# Shaping a minibinder for a Methylobacterium DUF6894 protein

A phenylalanine sits in a loop of the DUF6894 domain-containing protein from Methylobacterium, offering an aromatic ring at the edge of a hydrophobic patch surrounded by charged side chains. That surface is the target of a 93-residue minibinder.

Target sequence: MARYFFDIHNSKFSSRDTRGQECVGPDAVSECALRLLCDVARERPLEHMHSRLGATVRDESDDVVLTATVTLSTTWLDAA

Starting binder: NLLKEFEEILEKELEKFEKKAENNGNPEEALREFEKALERLFKKFRKKLRDSGDDDEAEYNWINLLILFRNVKDDAKQAAKRAKKARKKKKKQ

Predicted structure:
């Protein structure tokens, strides 16, 4: 089990995770990153509409080990 | 600064949890109480952030609130598991 830091970013700014959380293995790291991105997106979905939400995961050595992305979109249909 | 206020209150709640989990014979009950306090605190600050506006600073604070809330909740769950194991070892002595 090791500690990983999940920095969240979009086109305008980036947040820095200073506390991190413990994950067991690469699959858990990927799941943690994706679940966090989904939680961010679903809490304010219109705020993240048509934008790229990303996570950059760092290990305890401050090295980037994984990136993840989520996008949300809707399209109003205007039939001719 | 709402995020700083949240962090300070959260640290106080974490200290209360740590003392209860260490001194209480039931760390799982301490965790349940902490999680309830966390949920009330999260709802309170979610509302404050929503009421404070919808600009880039508000969104930045919202994202950091989510990250912090999830990290602290996970740390508390891990701490409760360690405290439960330690209490079982002490009982066998």
């Amino acid at each position: 089990m090791a500690r990983y830091f999940f920095d969240i970013h979009n086109s305008k700014f980036s947040s820095r995770d200073t506390r991190g959380q413990e994950c067991v293995g690469p699959d858990a790291v990927s799941e943690c990153a994706l679940r966090l991105l989904c939680d961010v997106a679903r809490e304010r979905p219109l705020e993240h509409m048509h934008s790229r939400l990303g996570a950059t995961v760092r290990d305890e050595s401050d090295d980037v080990v994984l990136t993840a992305t989520v996008t949300l979109s809707t399209t109003w249909l205007d039939a001719a | 600064n709402l995020l700083k206020e949240f962090e300070e209150i959260l640290e106080k709640e974490l200290e209360k949890f740590e003392k209860k989990a260490e001194n209480n014979g039931n760390p799982e009950e301490a965790l349940r109480e902490f999680e309830k306090a966390l949920e009330r605190l999260f709802k309170k600050f979610r509302k404050k952030l929503r009421d404070s506006g919808d600009d880039d600073e508000a969104e930045y604070n919202w994202i950091n609130l989510l990250i912090l809330f999830r990290n602290v909740k996970d740390d508390a769950k891990q701490a409760a598991k360690r405290a439960k194991k330690a209490r079982k070892k002490k009982k066998k002595q």

Every structure and binding effect described here is inferred by computation, and none has been measured.

The binder mainly uses its third helix. Its I63, L66 and I67 cover the patch formed by target I8, L36 and V40, while its Y60 lies against the loop phenylalanine, F13. Binder R70 forms a salt bridge with target D39, and binder D75 pairs with target R3 and R19.

Each mutant is built from, and compared with, the working design, meaning the best binder so far. Swap positions always refer to the binder.

## Mutant 1

With L to Y at position 66 and R to L at position 70, predicted affinity falls sharply. In helix 3, L66 rests against target V40 and E43, while R70 touches target L36 and pairs with D39. The mutant cannot be placed reliably, but crowding by tyrosine and loss of the salt bridge are plausible causes.

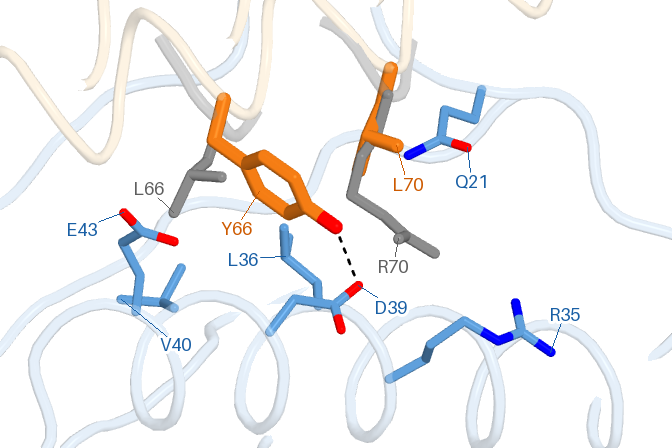
L to Y at position 66 and R to L at position 70 near target L36, D39 and V40, with old side chains gray, new ones orange and target residues blue. Each close-up shows one of several predicted models, with close polar atoms joined by dashes; the text goes by what most predictions agree on, which may be fewer bonds.

## Mutant 2

Combining Y to M at position 60, W to D at position 62 and L to Q at position 68 is predicted to weaken binding. Methionine keeps contact with target F13 but loses S15. Aspartate trades tryptophan's packing against target E43 and R44 for a salt bridge to R44, which binder E59 no longer pairs with. Glutamine gives up a marginal contact with target R19. The new charge pair may not repay the lost aromatic surface.

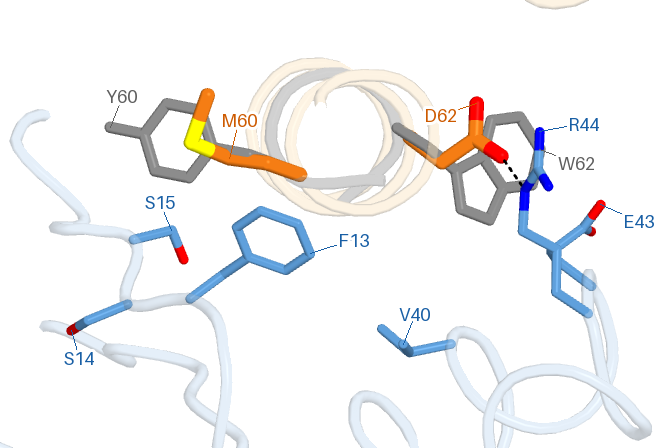
Y to M at position 60 and W to D at position 62, near target F13, S15, E43 and R44.

## Mutant 3

G to L at position 53 is computed to be unfavorable. This loop glycine only grazes target R44, and the mutant's placement is uncertain, so contacts do not explain the result. The loop may need glycine's backbone freedom.

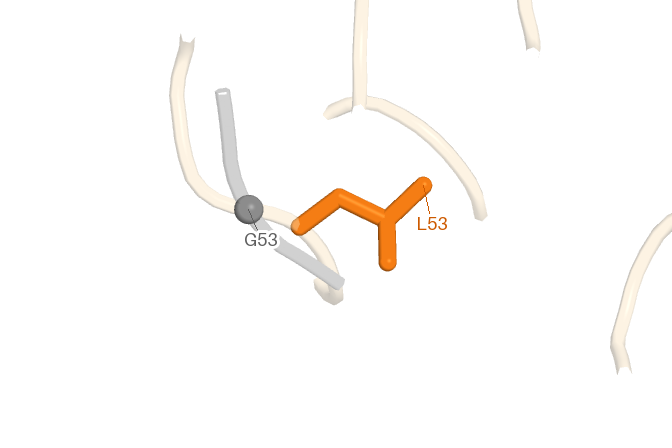
G to L at position 53, with no target residue close enough to draw.

## Mutant 4

Predicted affinity decreases with N to K at position 71. The asparagine hydrogen-bonds to target D17 and fits against R19 and G20. No dependable complex emerges for lysine, whose length and positive charge probably sit poorly beside the target's arginine.

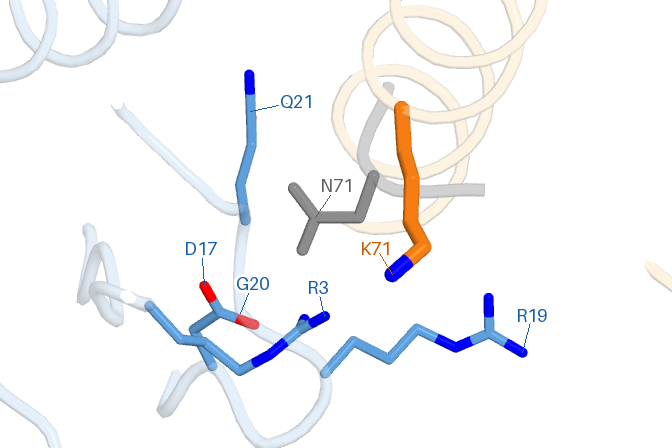
N to K at position 71, near target D17, R19 and G20.

## Mutant 5

R to D at position 50, I to L at position 63 and V to A at position 72 together lower predicted affinity steeply. Binder R50 only brushes target R44, and V72 touches target R19, but I63 nestles among target I8, F13 and V40. Reshaping that central side chain could be costly, though the swaps are not separated and the new contacts are uncertain.

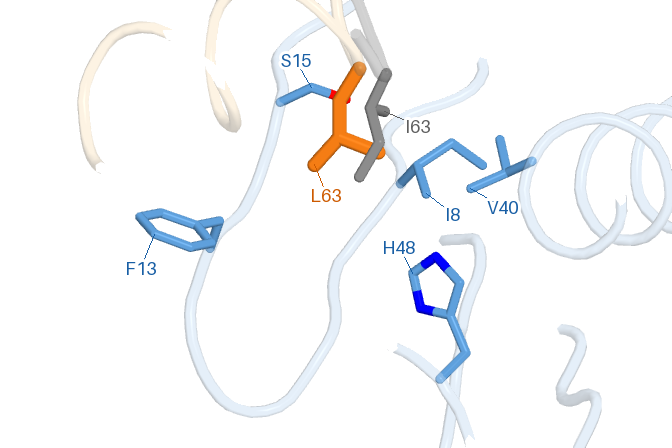
I to L at position 63, near target I8, F13 and V40.

## Mutant 6

L to W at position 14, D to W at position 56 and Y to W at position 60 are predicted to weaken binding. Binder L14 is peripheral, D56 pairs with target K12, and Y60 covers target F13 and S15. The mutant has no reliable bound arrangement, perhaps because the bulky rings are hard to accommodate.

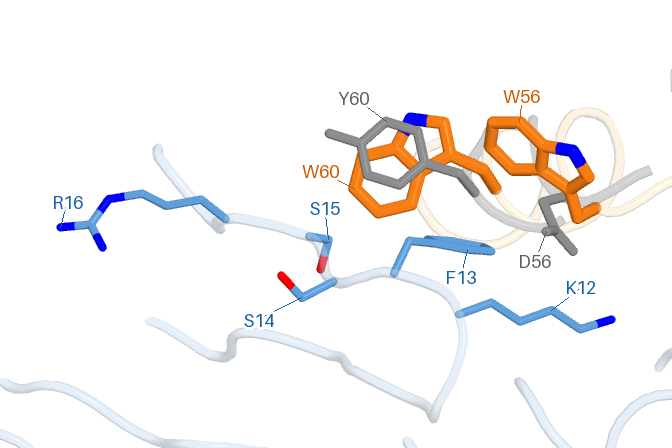
Y to W at position 60 and D to W at position 56, near target K12, F13 and S15.

## Mutant 7

With N to S at position 71 and D to N at position 74, predicted affinity rises sharply. Serine gives up the hydrogen bond to target D17 for bonds to R19 and the backbone of G20. Position 74, once scarcely in contact, now lies against target Q21 and hydrogen-bonds to the E22 backbone, although binder V72 loses target R19.

A smaller side chain may fit this loop better, and removing a negative charge near target E22 may help too. Both swaps enter the working design.

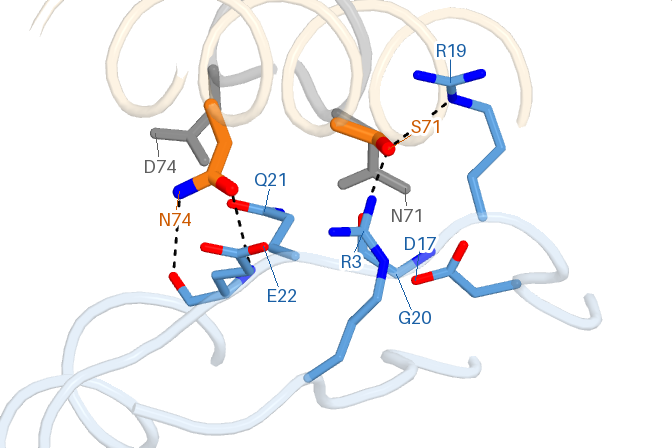
N to S at position 71 and D to N at position 74, near target R19, G20, Q21 and E22.

## Mutant 8

Predicted affinity falls with E to Y at position 22, E to L at position 59 and Y to G at position 60. Binder position 22 makes no lasting contact either way. Leucine still touches target H48 but loses E59's hydrogen bonds to target N10 and H48 and its contact with F13. Glycine abandons target F13 and S15. Together these losses probably loosen this end of the interface.

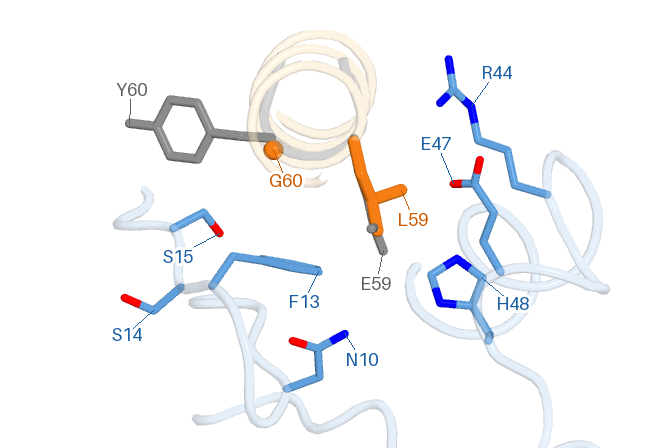
E to L at position 59 and Y to G at position 60, near target N10, F13, S15 and H48.

## Mutant 9

Pairing E to Y at position 59 with N to Y at position 74 is computed to be strongly unfavorable. Y59 reaches target R44 and still bonds to H48, but loses N10 and F13. Y74 touches target Q21 and E22 without the backbone hydrogen bond. Binder I63 also loses target I8, suggesting that the larger rings disturb the central fit.

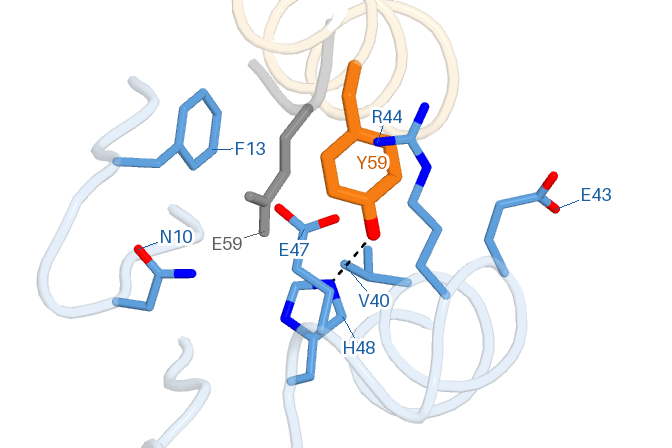
E to Y at position 59, near target N10, F13, R44 and H48.

## Mutant 10

I to Y at position 67 and S to Y at position 71 decrease predicted affinity. Y67 spreads further than isoleucine and hydrogen-bonds to the target backbone at F6, I8 and S15. Y71, however, loses serine's bonds to target R19 and G20, and binder N74 slips off target Q21. Extra contacts in one place may not offset a poorer fit nearby.

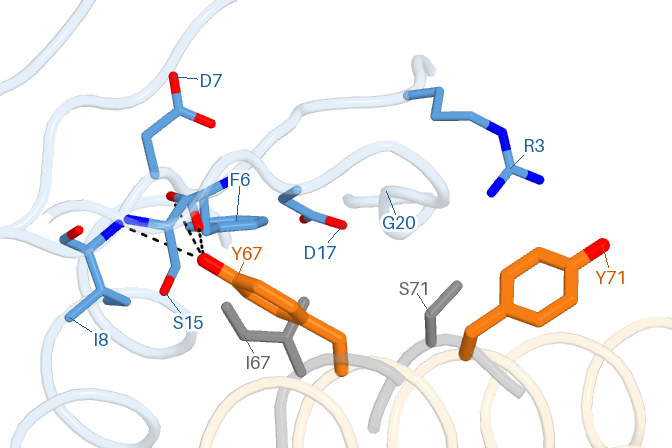
I to Y at position 67 and S to Y at position 71, near target F6, I8, S15 and G20.

## Mutant 11

E to S at position 59 with R to L at position 70 is predicted to weaken binding greatly. Serine bonds to target E47 in place of N10 and H48. Leucine touches target D39 but cannot pair with its charge, and loses R35 and L36. Leaving that aspartate without its polar partner is a likely cost.

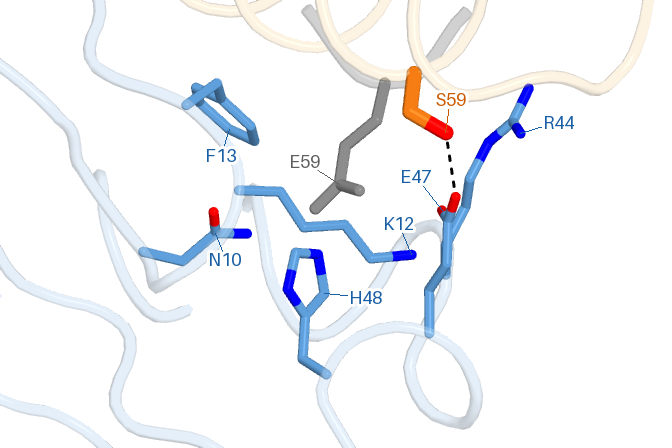
E to S at position 59, near target N10, E47 and H48.

## Mutant 12

Predicted affinity falls steeply with L to Y at position 66, R to L at position 70 and N to Y at position 74. The old residues supply packing against target V40, the salt bridge to D39 and the bond to the E22 backbone. As in mutant 1, which shares the first two swaps, no trustworthy complex emerges, so disruption of those contacts remains an inference.

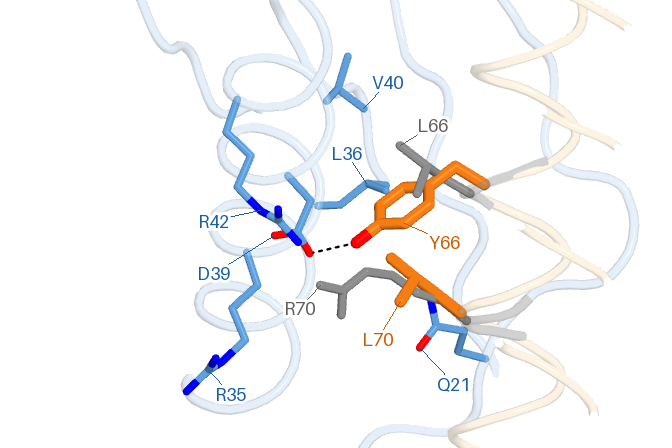
L to Y at position 66 and R to L at position 70, near target R35, D39 and V40.

## Mutant 13

E to M at position 7 leaves predicted affinity about the same. This helix 1 glutamate only skims target R19, and methionine makes no lasting contact. Binder E11 loses its salt bridge to R19 while contacts with target E43 and R44 appear elsewhere. The position seems peripheral, and the swap is not kept.

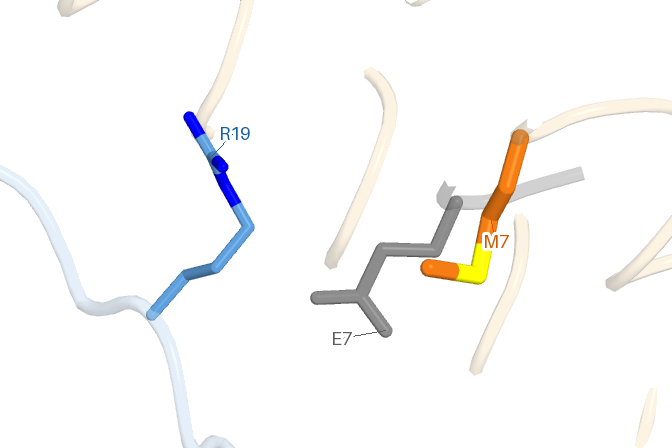
E to M at position 7, near target R19.

## Mutant 14

Together, N to T at position 64 and D to E at position 75 are computed to be highly unfavorable. Threonine turns a faint contact with target S15 into a hydrogen bond. Glutamate keeps the salt bridge to target R19 but loses R3. The shorter aspartate may be better placed to engage both arginines.

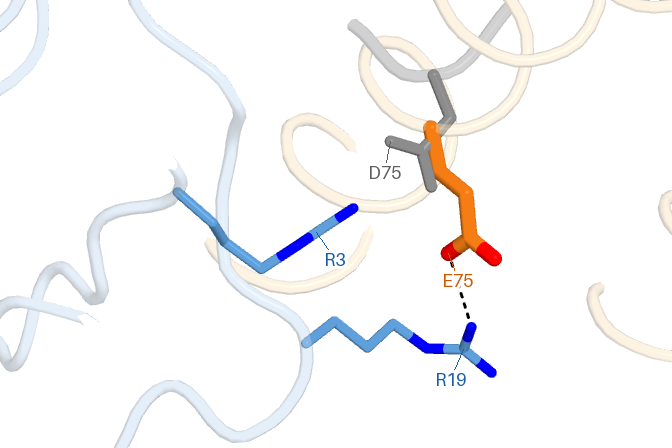
D to E at position 75, near target R3 and R19.

## Mutant 15

With I to Y at position 63 and D to L at position 75, predicted affinity decreases greatly. The mutant's placement is unresolved. Tyrosine may overfill the space among target I8, F13 and V40, and leucine cannot replace aspartate's salt bridges to target R3 and R19.

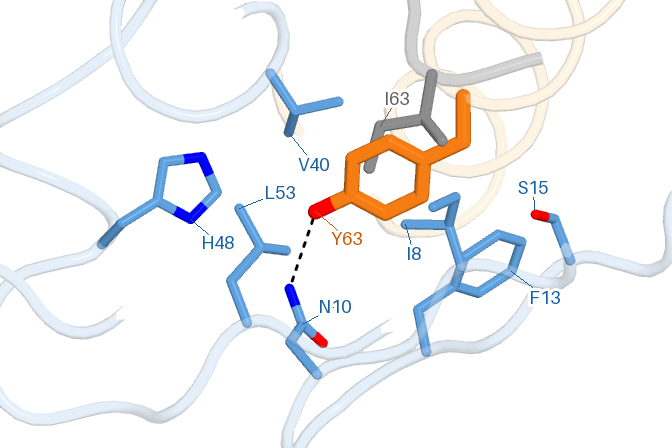
I to Y at position 63, near target I8, F13 and V40.

## Mutant 16

R to H at position 70 is predicted to strengthen binding. Histidine preserves the packing against target R35 and L36 and replaces the salt bridge to D39 with a hydrogen bond. A compact polar partner apparently suits this spot better than a long, flexible one. H70 joins the working design.

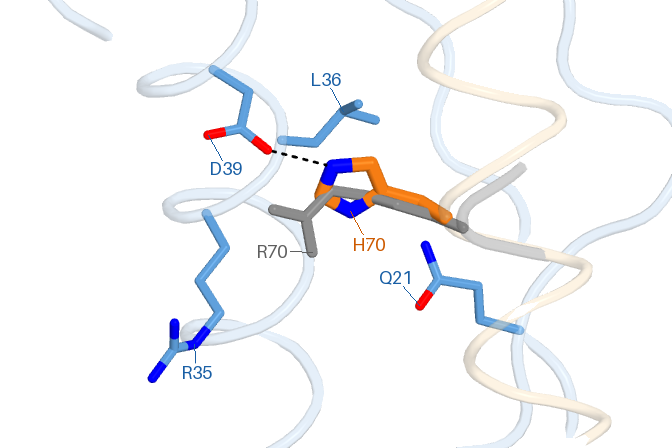
R to H at position 70, near target R35, L36 and D39.

## Mutant 17

Predicted affinity is essentially unchanged by D to E at position 56 and L to I at position 66. D56 has no persistent contact in the working design, and glutamate only grazes target F13. Isoleucine covers target D39 and V40 just as leucine does. The working design stays as it is.

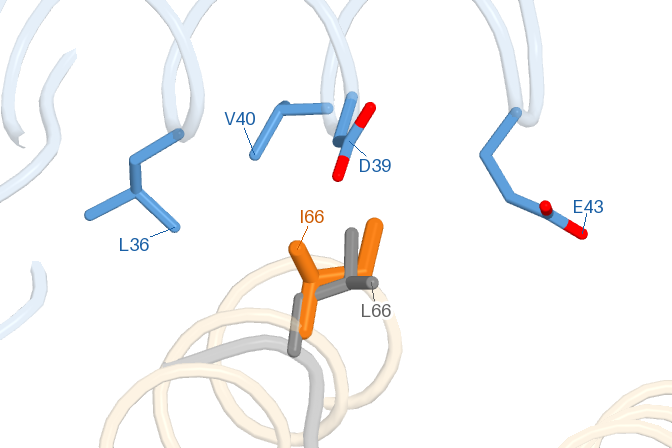
L to I at position 66, near target D39 and V40.

## Mutant 18

E to D at position 7 plus N to L at position 74 is predicted to weaken binding substantially. Aspartate gains a salt bridge to target R19. Leucine stays against target Q21 but cannot bond to the E22 backbone. Binder D75 also loses target R3, and binder E59 its bond to target H48. These polar losses probably outweigh the gain.

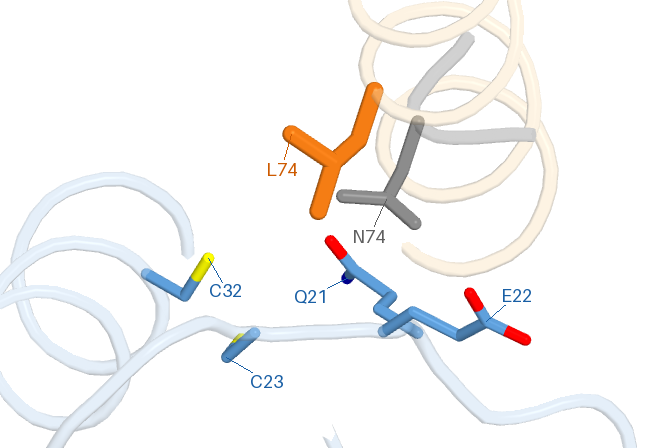
N to L at position 74, near target Q21 and E22.

## Mutant 19

With L to V at position 49, N to S at position 64 and L to I at position 66, predicted affinity increases. Position 49 has no lasting target contact before or after. Serine gains a hydrogen bond to target S15, and isoleucine keeps target D39 and V40. Binder D56 and Y60 gain contact with target F13, and D56 pairs with target K12, while binder I67 loses target L36.

A better fit along the F13 loop may explain the gain, though no swap can be credited alone. All three are kept.

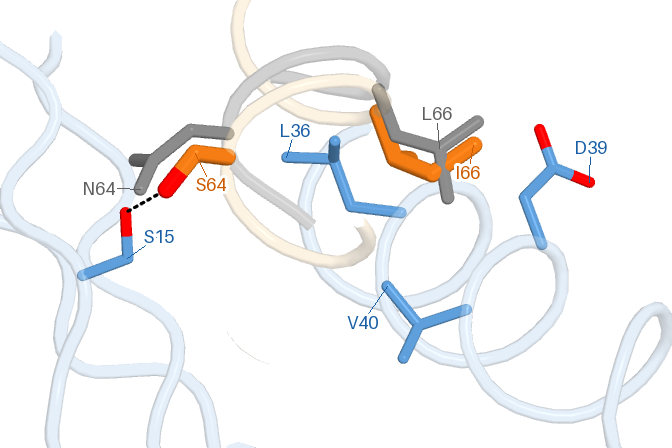
L to I at position 66 and N to S at position 64, near target S15, D39 and V40.

## What this target wants

Mutant 19 is the best design overall, with predicted affinity far above the start. It carries V49, S64, I66, H70, S71 and N74.

Final binder: NLLKEFEEILEKELEKFEKKAENNGNPEEALREFEKALERLFKKFRKKVRDSGDDDEAEYNWISLIILFHSVKNDAKQAAKRAKKARKKKKKQ

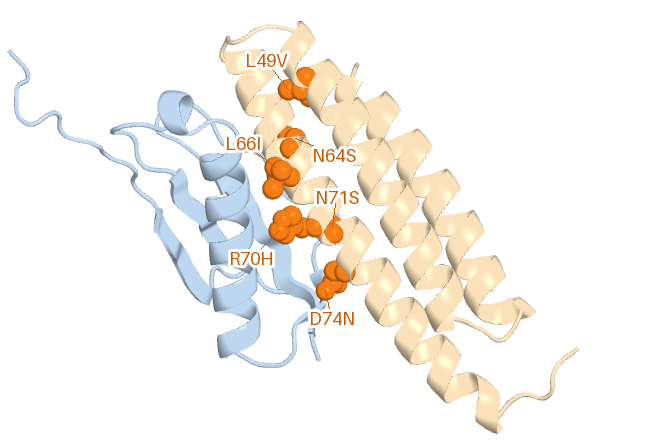
The whole final complex, with the target pale blue, the binder pale orange and side chains that differ from the start as orange spheres.

The predictions favor an interface carried by helix 3, with medium-sized aliphatic residues at binder positions 63, 66 and 67 over target I8 and V40. At one end, they favor keeping binder Y60 against target F13, E59 bonded to target H48, and W62 against target V40 and E43.

Around this core, they favor compact hydrogen-bonding side chains: serine at 64 for target S15, histidine at 70 for D39, serine at 71 for R19 and G20, and asparagine at 74 for the E22 backbone. Aspartate at 75 engages both target R3 and R19.

The predictions disfavor lysine at 71 and leucine in place of the loop glycine at 53. Tyrosine at 63, 66, 67, 71 or 74, leucine at 70 or 74, and replacements for D75 also look worth avoiding, although that evidence comes only from combined swaps.